A glutamate on one strand of the target, a thioesterase domain-containing protein, meets two loops of the starting nanobody at once. Every structure and outcome here is computed rather than measured, with binding inferred from modelled complexes.

Target: MKDFHFDAISAFENYEIEKMRDGHVVVTTKVVNSSLNYYGNAHGGYLFTLCDQISGLVVISLGLDGVTLQSSINYLKAGKLDDVLTIKGECVHQGRTTCVMDVDITNQEGRNVCKATFTMFVTGQRSEERRVRI

Starting nanobody: QLQLVESGGGLVQAGGSMRLSCAASGTSTAVSMGWHRQAPGKQRELVARISNTYIRYDDSVKGRFTISRDNTKNTVYLQMNSLKVEDTAVYYCAAKALVYTDGFVELKEYWGQGTQVTVSS

In silico complex, binder last:
Amino acid sequence: MKDFHFDAISAFENYEIEKMRDGHVVVTTKVVNSSLNYYGNAHGGYLFTLCDQISGLVVISLGLDGVTLQSSINYLKAGKLDDVLTIKGECVHQGRTTCVMDVDITNQEGRNVCKATFTMFVTGQRSEERRVRI
Amino acid sequence: QLQLVESGGGLVQAGGSMRLSCAASGTSTAVSMGWHRQAPGKQRELVARISNTYIRYDDSVKGRFTISRDNTKNTVYLQMNSLKVEDTAVYYCAAKALVYTDGFVELKEYWGQGTQVTVSS
């Protein structure tokens, strides 16, 4: 019998950016073993990390810097090993100091895996000289 | 902005080999690069794509084609072995890059003009 331990949970070991412009971001990724909980399903924290990072890219696509202020997430369907997840983020409100993002994850069958809302706090404006490393 | 220049196409007998090259130049850095092909009367289809986090091949070329990248030259290569008549197509280099304009960031896709690969029986 093996000793119990917590495995490290990771996200975005692989990804493809499909769209990024003007408050719209689409990224795909495949669920791998390091993203699973001990039940063999995509970890809730992994799915949240996907949504949070995409919310950050949505802010960046608007020429802004920001950090997560608040979020809400509903987990609707289990993610499974080898699922191809599509994460779609959209800015649905842009104020002076806050942006609100809708973020959805669907699987390769088009089924909703989770749906989230993120409020991002704007910390500054970006310039052409500052690049995003992706 | 990126400009993509393909080279290496031509005529080859079935069973032969050919290497395609694509050099990227410009003010943008590609986040991924790859090859697509379009045979007469068919849709353009992915052949292979490479990024920092993955390499992907179409099933029809797995084990025969190898994509590689030389980051010091901003160049991607497609080594094509065991060529078949069905591989005859115009091969296009493609790249995705972030473009910065007045603080805004957008992902754009860039295409080369294509190079003909003809595999004769």

Numbering runs sequentially along each chain, without an antibody scheme. The glutamate is target E16, contacted by binder Y54 in CDR2 and K96 in CDR3. Each step edits the current lead, the best design so far.

## Step 1: Y54->R

Is predicted binding worse or better with Y54->R?

Result: Neither; it is about unchanged, and the edit is set aside. The tyrosine lies against target Y15 and E16, hydrogen-bonding to the latter, whereas arginine bonds to target T28. Binder R56 gains a salt bridge to E16, which may offset the loss.

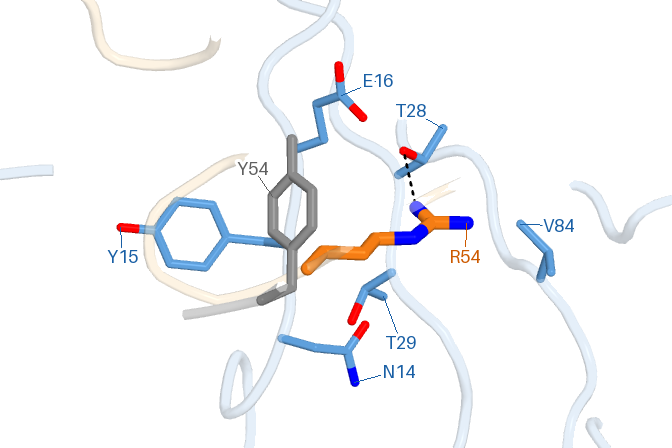
Y54->R, with the old side chain gray, the new one orange, and target residues including Y15, E16 and T28 blue. The close-ups each come from a single predicted structure, whose polar contacts are dashed; the text follows the consensus of the predictions, so the two can differ.

## Step 2: L107->T

Does L107->T give better predicted affinity than the current lead has?

Result: No, far poorer. This CDR3 leucine rests against target I17 and M20 and shares a backbone hydrogen bond with M20. The variant cannot be placed reliably, so its contacts are unknown. Threonine is probably too small and polar for this hydrophobic patch.

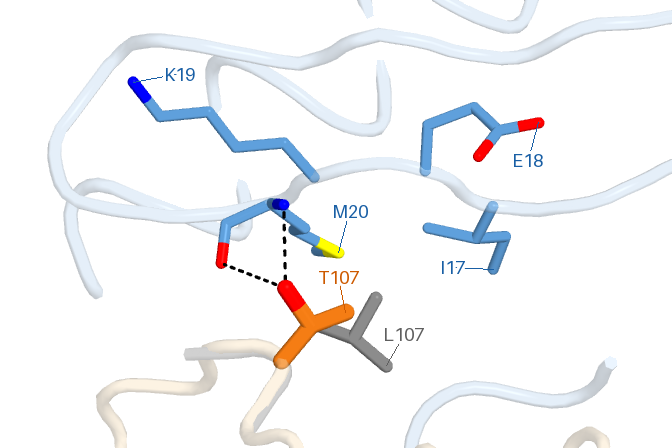
L107->T beside target I17, E18, K19 and M20.

## Step 3: K96->Y

Does K96->Y reduce binding?

Result: No, predicted binding holds, though the edit is not kept. Lysine forms salt bridges with target E16 and E18 and bonds to the I17 backbone; tyrosine makes no lasting contact. Binder R49 picks up E18 and I17, suggesting that another positive side chain can cover for it.

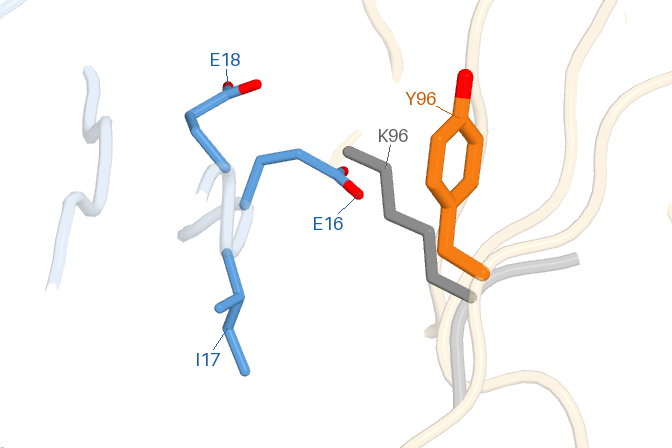
K96->Y beside target E16, I17 and E18.

## Step 4: K108->Q

Does K108->Q help or harm binding?

Result: It is predicted to help, and joins the current lead. Neither residue at this CDR3 position steadily touches the target. Elsewhere, binder S51 gains contacts with target Y15 and E16, binder T53 shifts its hydrogen bond from target Y15 to E13, and binder Y100 loses its bond to target V132. These indirect changes do not clearly explain the gain.

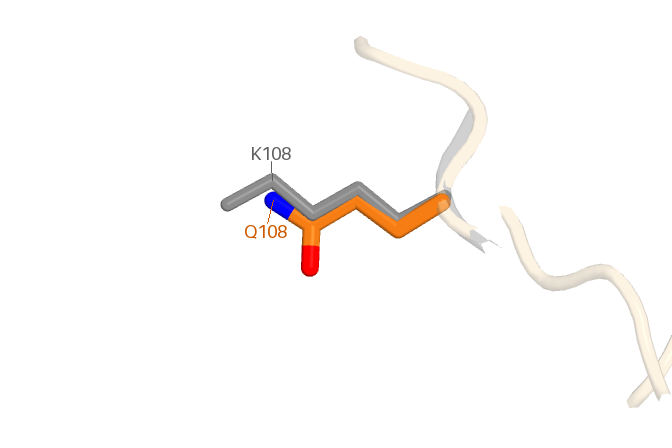
K108->Q, with no target residue close enough to draw.

## Step 5: F104->L

Does F104->L leave binding intact?

Result: Yes, and predicted binding improves, so the edit is carried forward. Leucine keeps this CDR3 position's contact with target L62 and adds D22. Neighbouring binder V105 gains a backbone hydrogen bond with target S61, so the smaller side chain may let the loop settle closer.

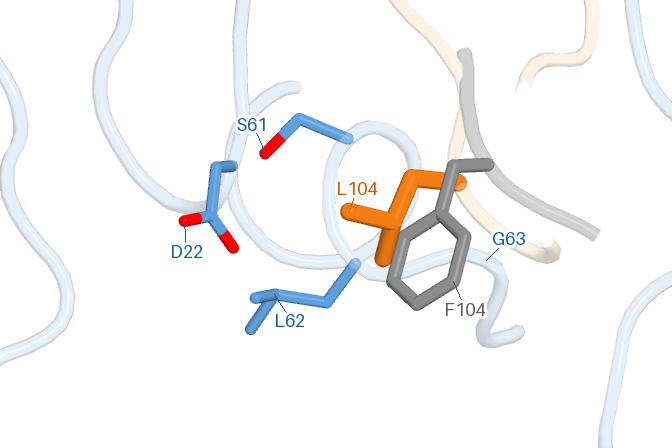
F104->L near target D22, S61, L62 and G63.

## Step 6: S28->V

Is the S28->V variant worth pursuing for binding?

Result: No, it is predicted to bind worse. Neither residue at this CDR1 position holds a target contact. Binder Y54 loses its contact with target T29, but the link to the edit is unclear.

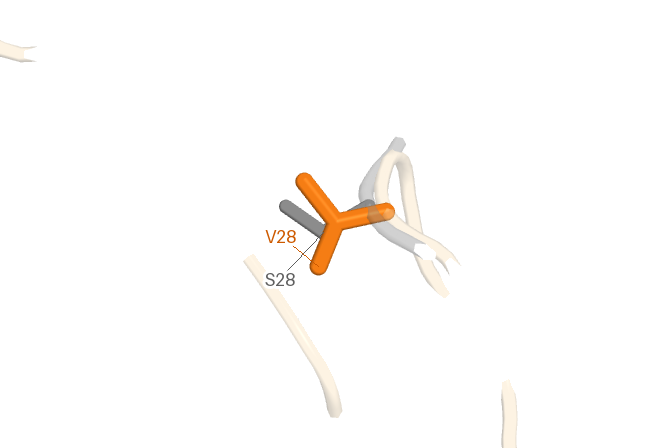
S28->V, with no target residue within drawing range.

## Step 7: E106->W

Is modelled binding worse or better with E106->W?

Result: Far worse. This CDR3 glutamate lies along target R21 and forms a salt bridge with it. Tryptophan still touches R21 but cannot pair with its charge. That is the likely cost, although CDR2 contacts also rearrange.

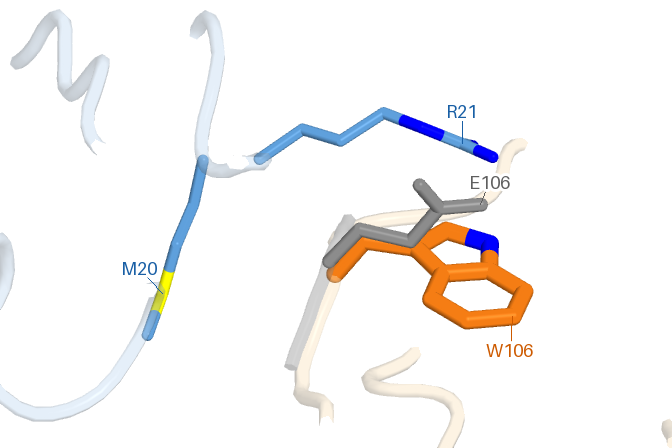
E106->W beside target M20 and R21.

## Step 8: G103->M

Does G103->M improve on the current lead's affinity?

Result: No, predicted affinity is much poorer. The CDR3 glycine only grazes target L62 and G63, while methionine meets target Q125. The contacts do not explain so large a loss; the loop may need glycine's small size or backbone freedom.

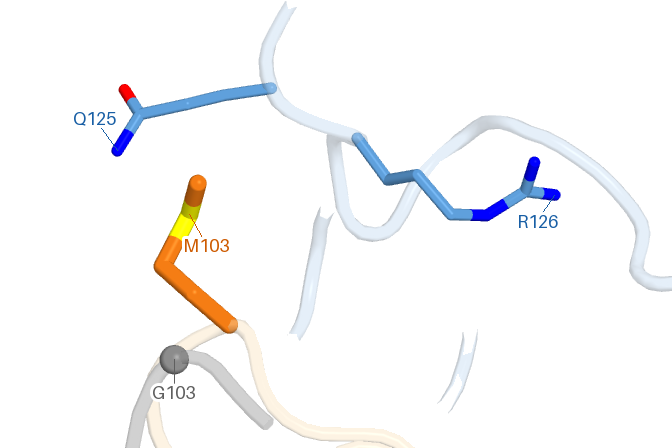
G103->M near target Q125 and R126.

## Step 9: Y100->R

Does Y100->R weaken binding?

Result: No, computed binding holds, and the current lead stays. The CDR3 tyrosine leans on target R131; arginine instead touches target E128 and bonds to the R126 and S127 backbones. Binder L98 loses contact with target I134, so gains and losses may cancel.

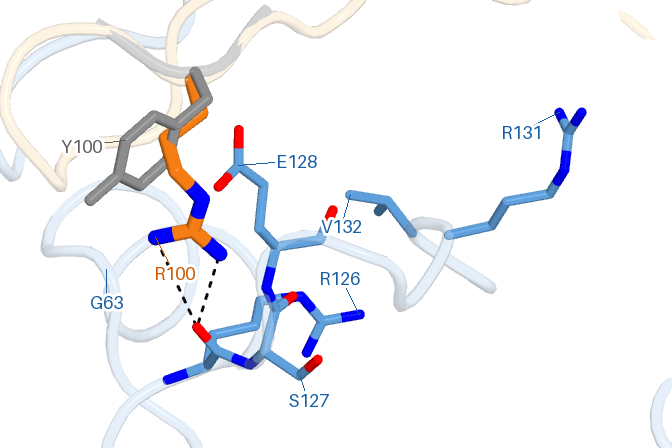
Y100->R among target residues including R126, S127, E128 and R131.

## Step 10: T101->V

Plainly, does T101->V help or harm binding?

Result: It helps in the prediction and enters the current lead. Neither side chain keeps a target contact. However, adjacent binder Y100 gains contacts with target S127 and V132, and binder R56 forms a salt bridge with target E16. Valine may act indirectly, by changing how CDR3 sits.

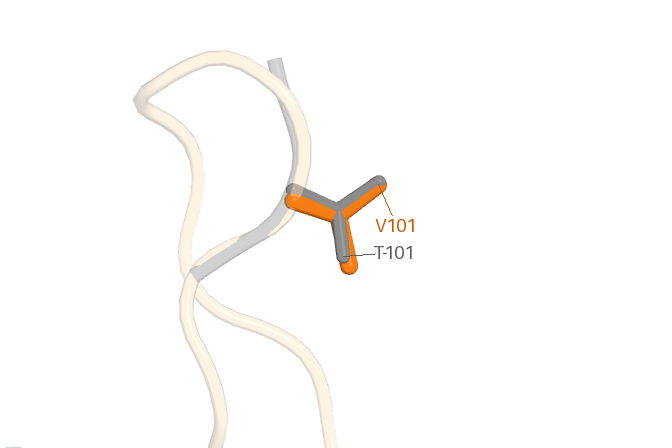
T101->V, with no target residue near enough to show.

## Step 11: R56->Y

Does R56->Y leave binding intact?

Result: Yes, predicted binding is essentially untouched, and the edit is left out. The CDR2 arginine forms salt bridges with target E16 and E18, while tyrosine has no stable contact. Binder Y54 gains a hydrogen bond to E16, and the binder's remaining positive residues may suffice.

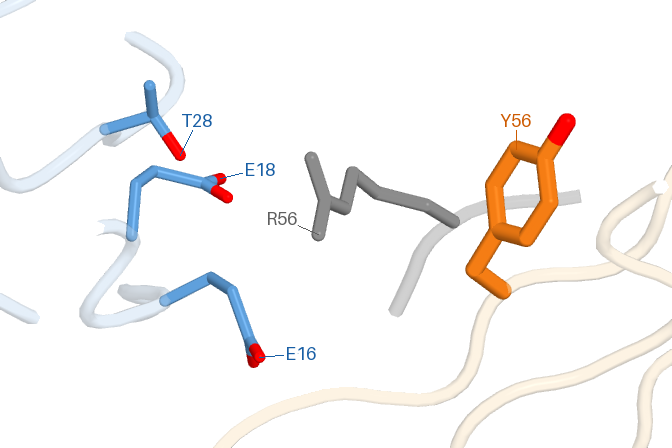
R56->Y near target E16, E18 and T28.

## Step 12: Y54->R

Is Y54->R worth pursuing on the current lead?

Result: No, here it is predicted to bind worse. Tyrosine now spans target N14, Y15, E16, T28, T29 and K30, whereas arginine only brushes the first four. Binder S32 and S51 also lose their contacts with E16. The edit was neutral in step 1, perhaps because tyrosine then had less packing to lose.

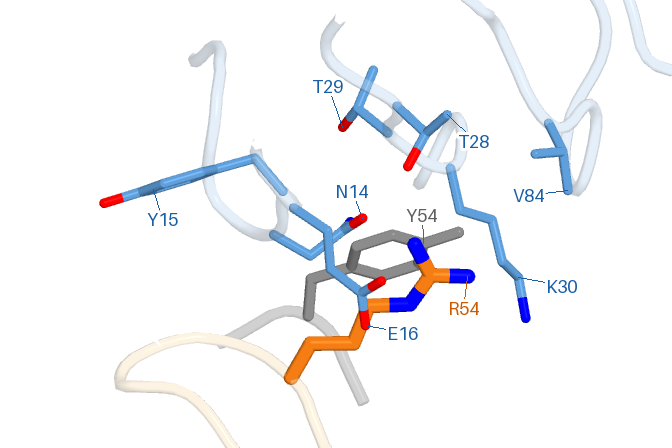
Y54->R among target residues including N14, Y15, E16, T28 and K30.

## Step 13: S51->F

Is binding expected to be worse or better with S51->F?

Result: Much worse. This CDR2 serine bonds to the backbone of target Y15 and touches E16. Phenylalanine reaches target Y15, E16, I17 and I134 but forfeits the hydrogen bond, and binder R56 no longer lies against E16. The ring probably crowds a polar spot.

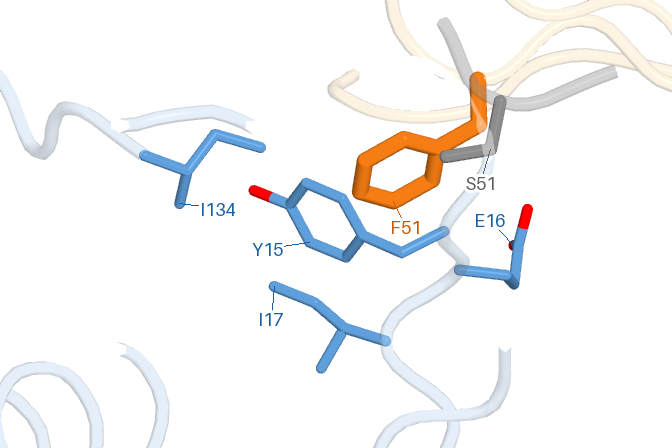
S51->F beside target Y15, E16, I17 and I134.

## Step 14: V105->I

Does V105->I give better affinity than the current lead has?

Result: No, computed affinity is poorer. The CDR3 valine nestles among target M20, I60 and V132, with a backbone bond to S61. Isoleucine loses both M20 and that bond, suggesting that one extra carbon displaces the loop.

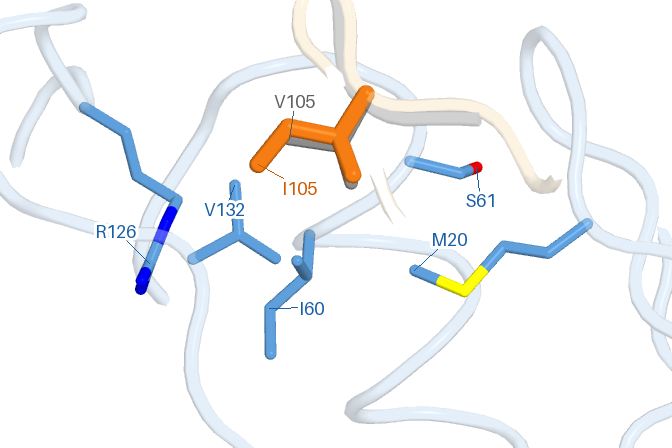
V105->I among target residues including M20, I60, S61 and V132.

## Step 15: R49->H

Does R49->H reduce binding?

Result: Yes, predicted binding falls. This CDR2 arginine lies against target E16 and forms a salt bridge with it. Histidine, shorter and mostly neutral, offers only a hydrogen bond, and binder S32 and S51 lose their E16 contacts. The weaker charge pairing plausibly accounts for the drop.

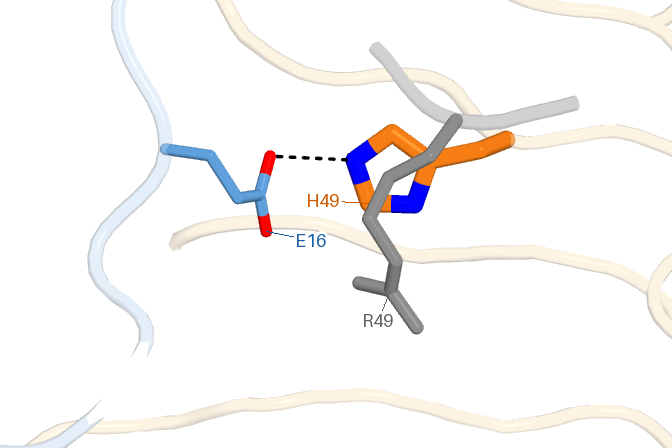
R49->H beside target E16.

## The overall best design

The best design carries T101->V/F104->L/K108->Q and is predicted to bind far better than the start, with a confidently modelled interface.

Final nanobody: QLQLVESGGGLVQAGGSMRLSCAASGTSTAVSMGWHRQAPGKQRELVARISNTYIRYDDSVKGRFTISRDNTKNTVYLQMNSLKVEDTAVYYCAAKALVYVDGLVELQEYWGQGTQVTVSS

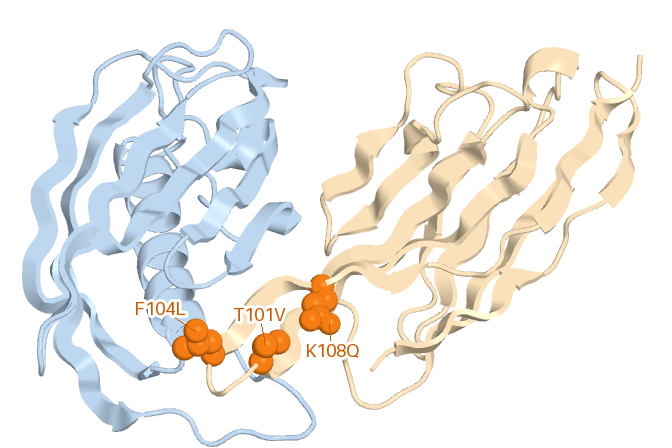
The final complex, with the target pale blue, the binder pale orange and the T101->V/F104->L/K108->Q side chains as orange spheres.

## What this target wants

The predictions favor positive charge facing target E16 and E18. Binder position 49 does better with arginine than histidine, while K96 and R56 each tolerate tyrosine when replaced singly. Nearby, they favor a small hydrogen-bonding serine at binder 51 and, once it packs broadly, tyrosine at 54.

In CDR3, they favor closely fitted aliphatic side chains: binder L107 against target I17 and M20, binder V105 against target M20, I60 and V132, and binder L104 against target L62. Binder E106 supplies the negative charge for target R21. Binder V101 and Q108 are preferred without direct contact, and position 100 accepts tyrosine or arginine.

The binder edits to avoid most are a small polar residue at 107, bulk at 51 or 103, and an aromatic in place of the acid at 106. Isoleucine at 105 and valine at 28 carry smaller predicted costs.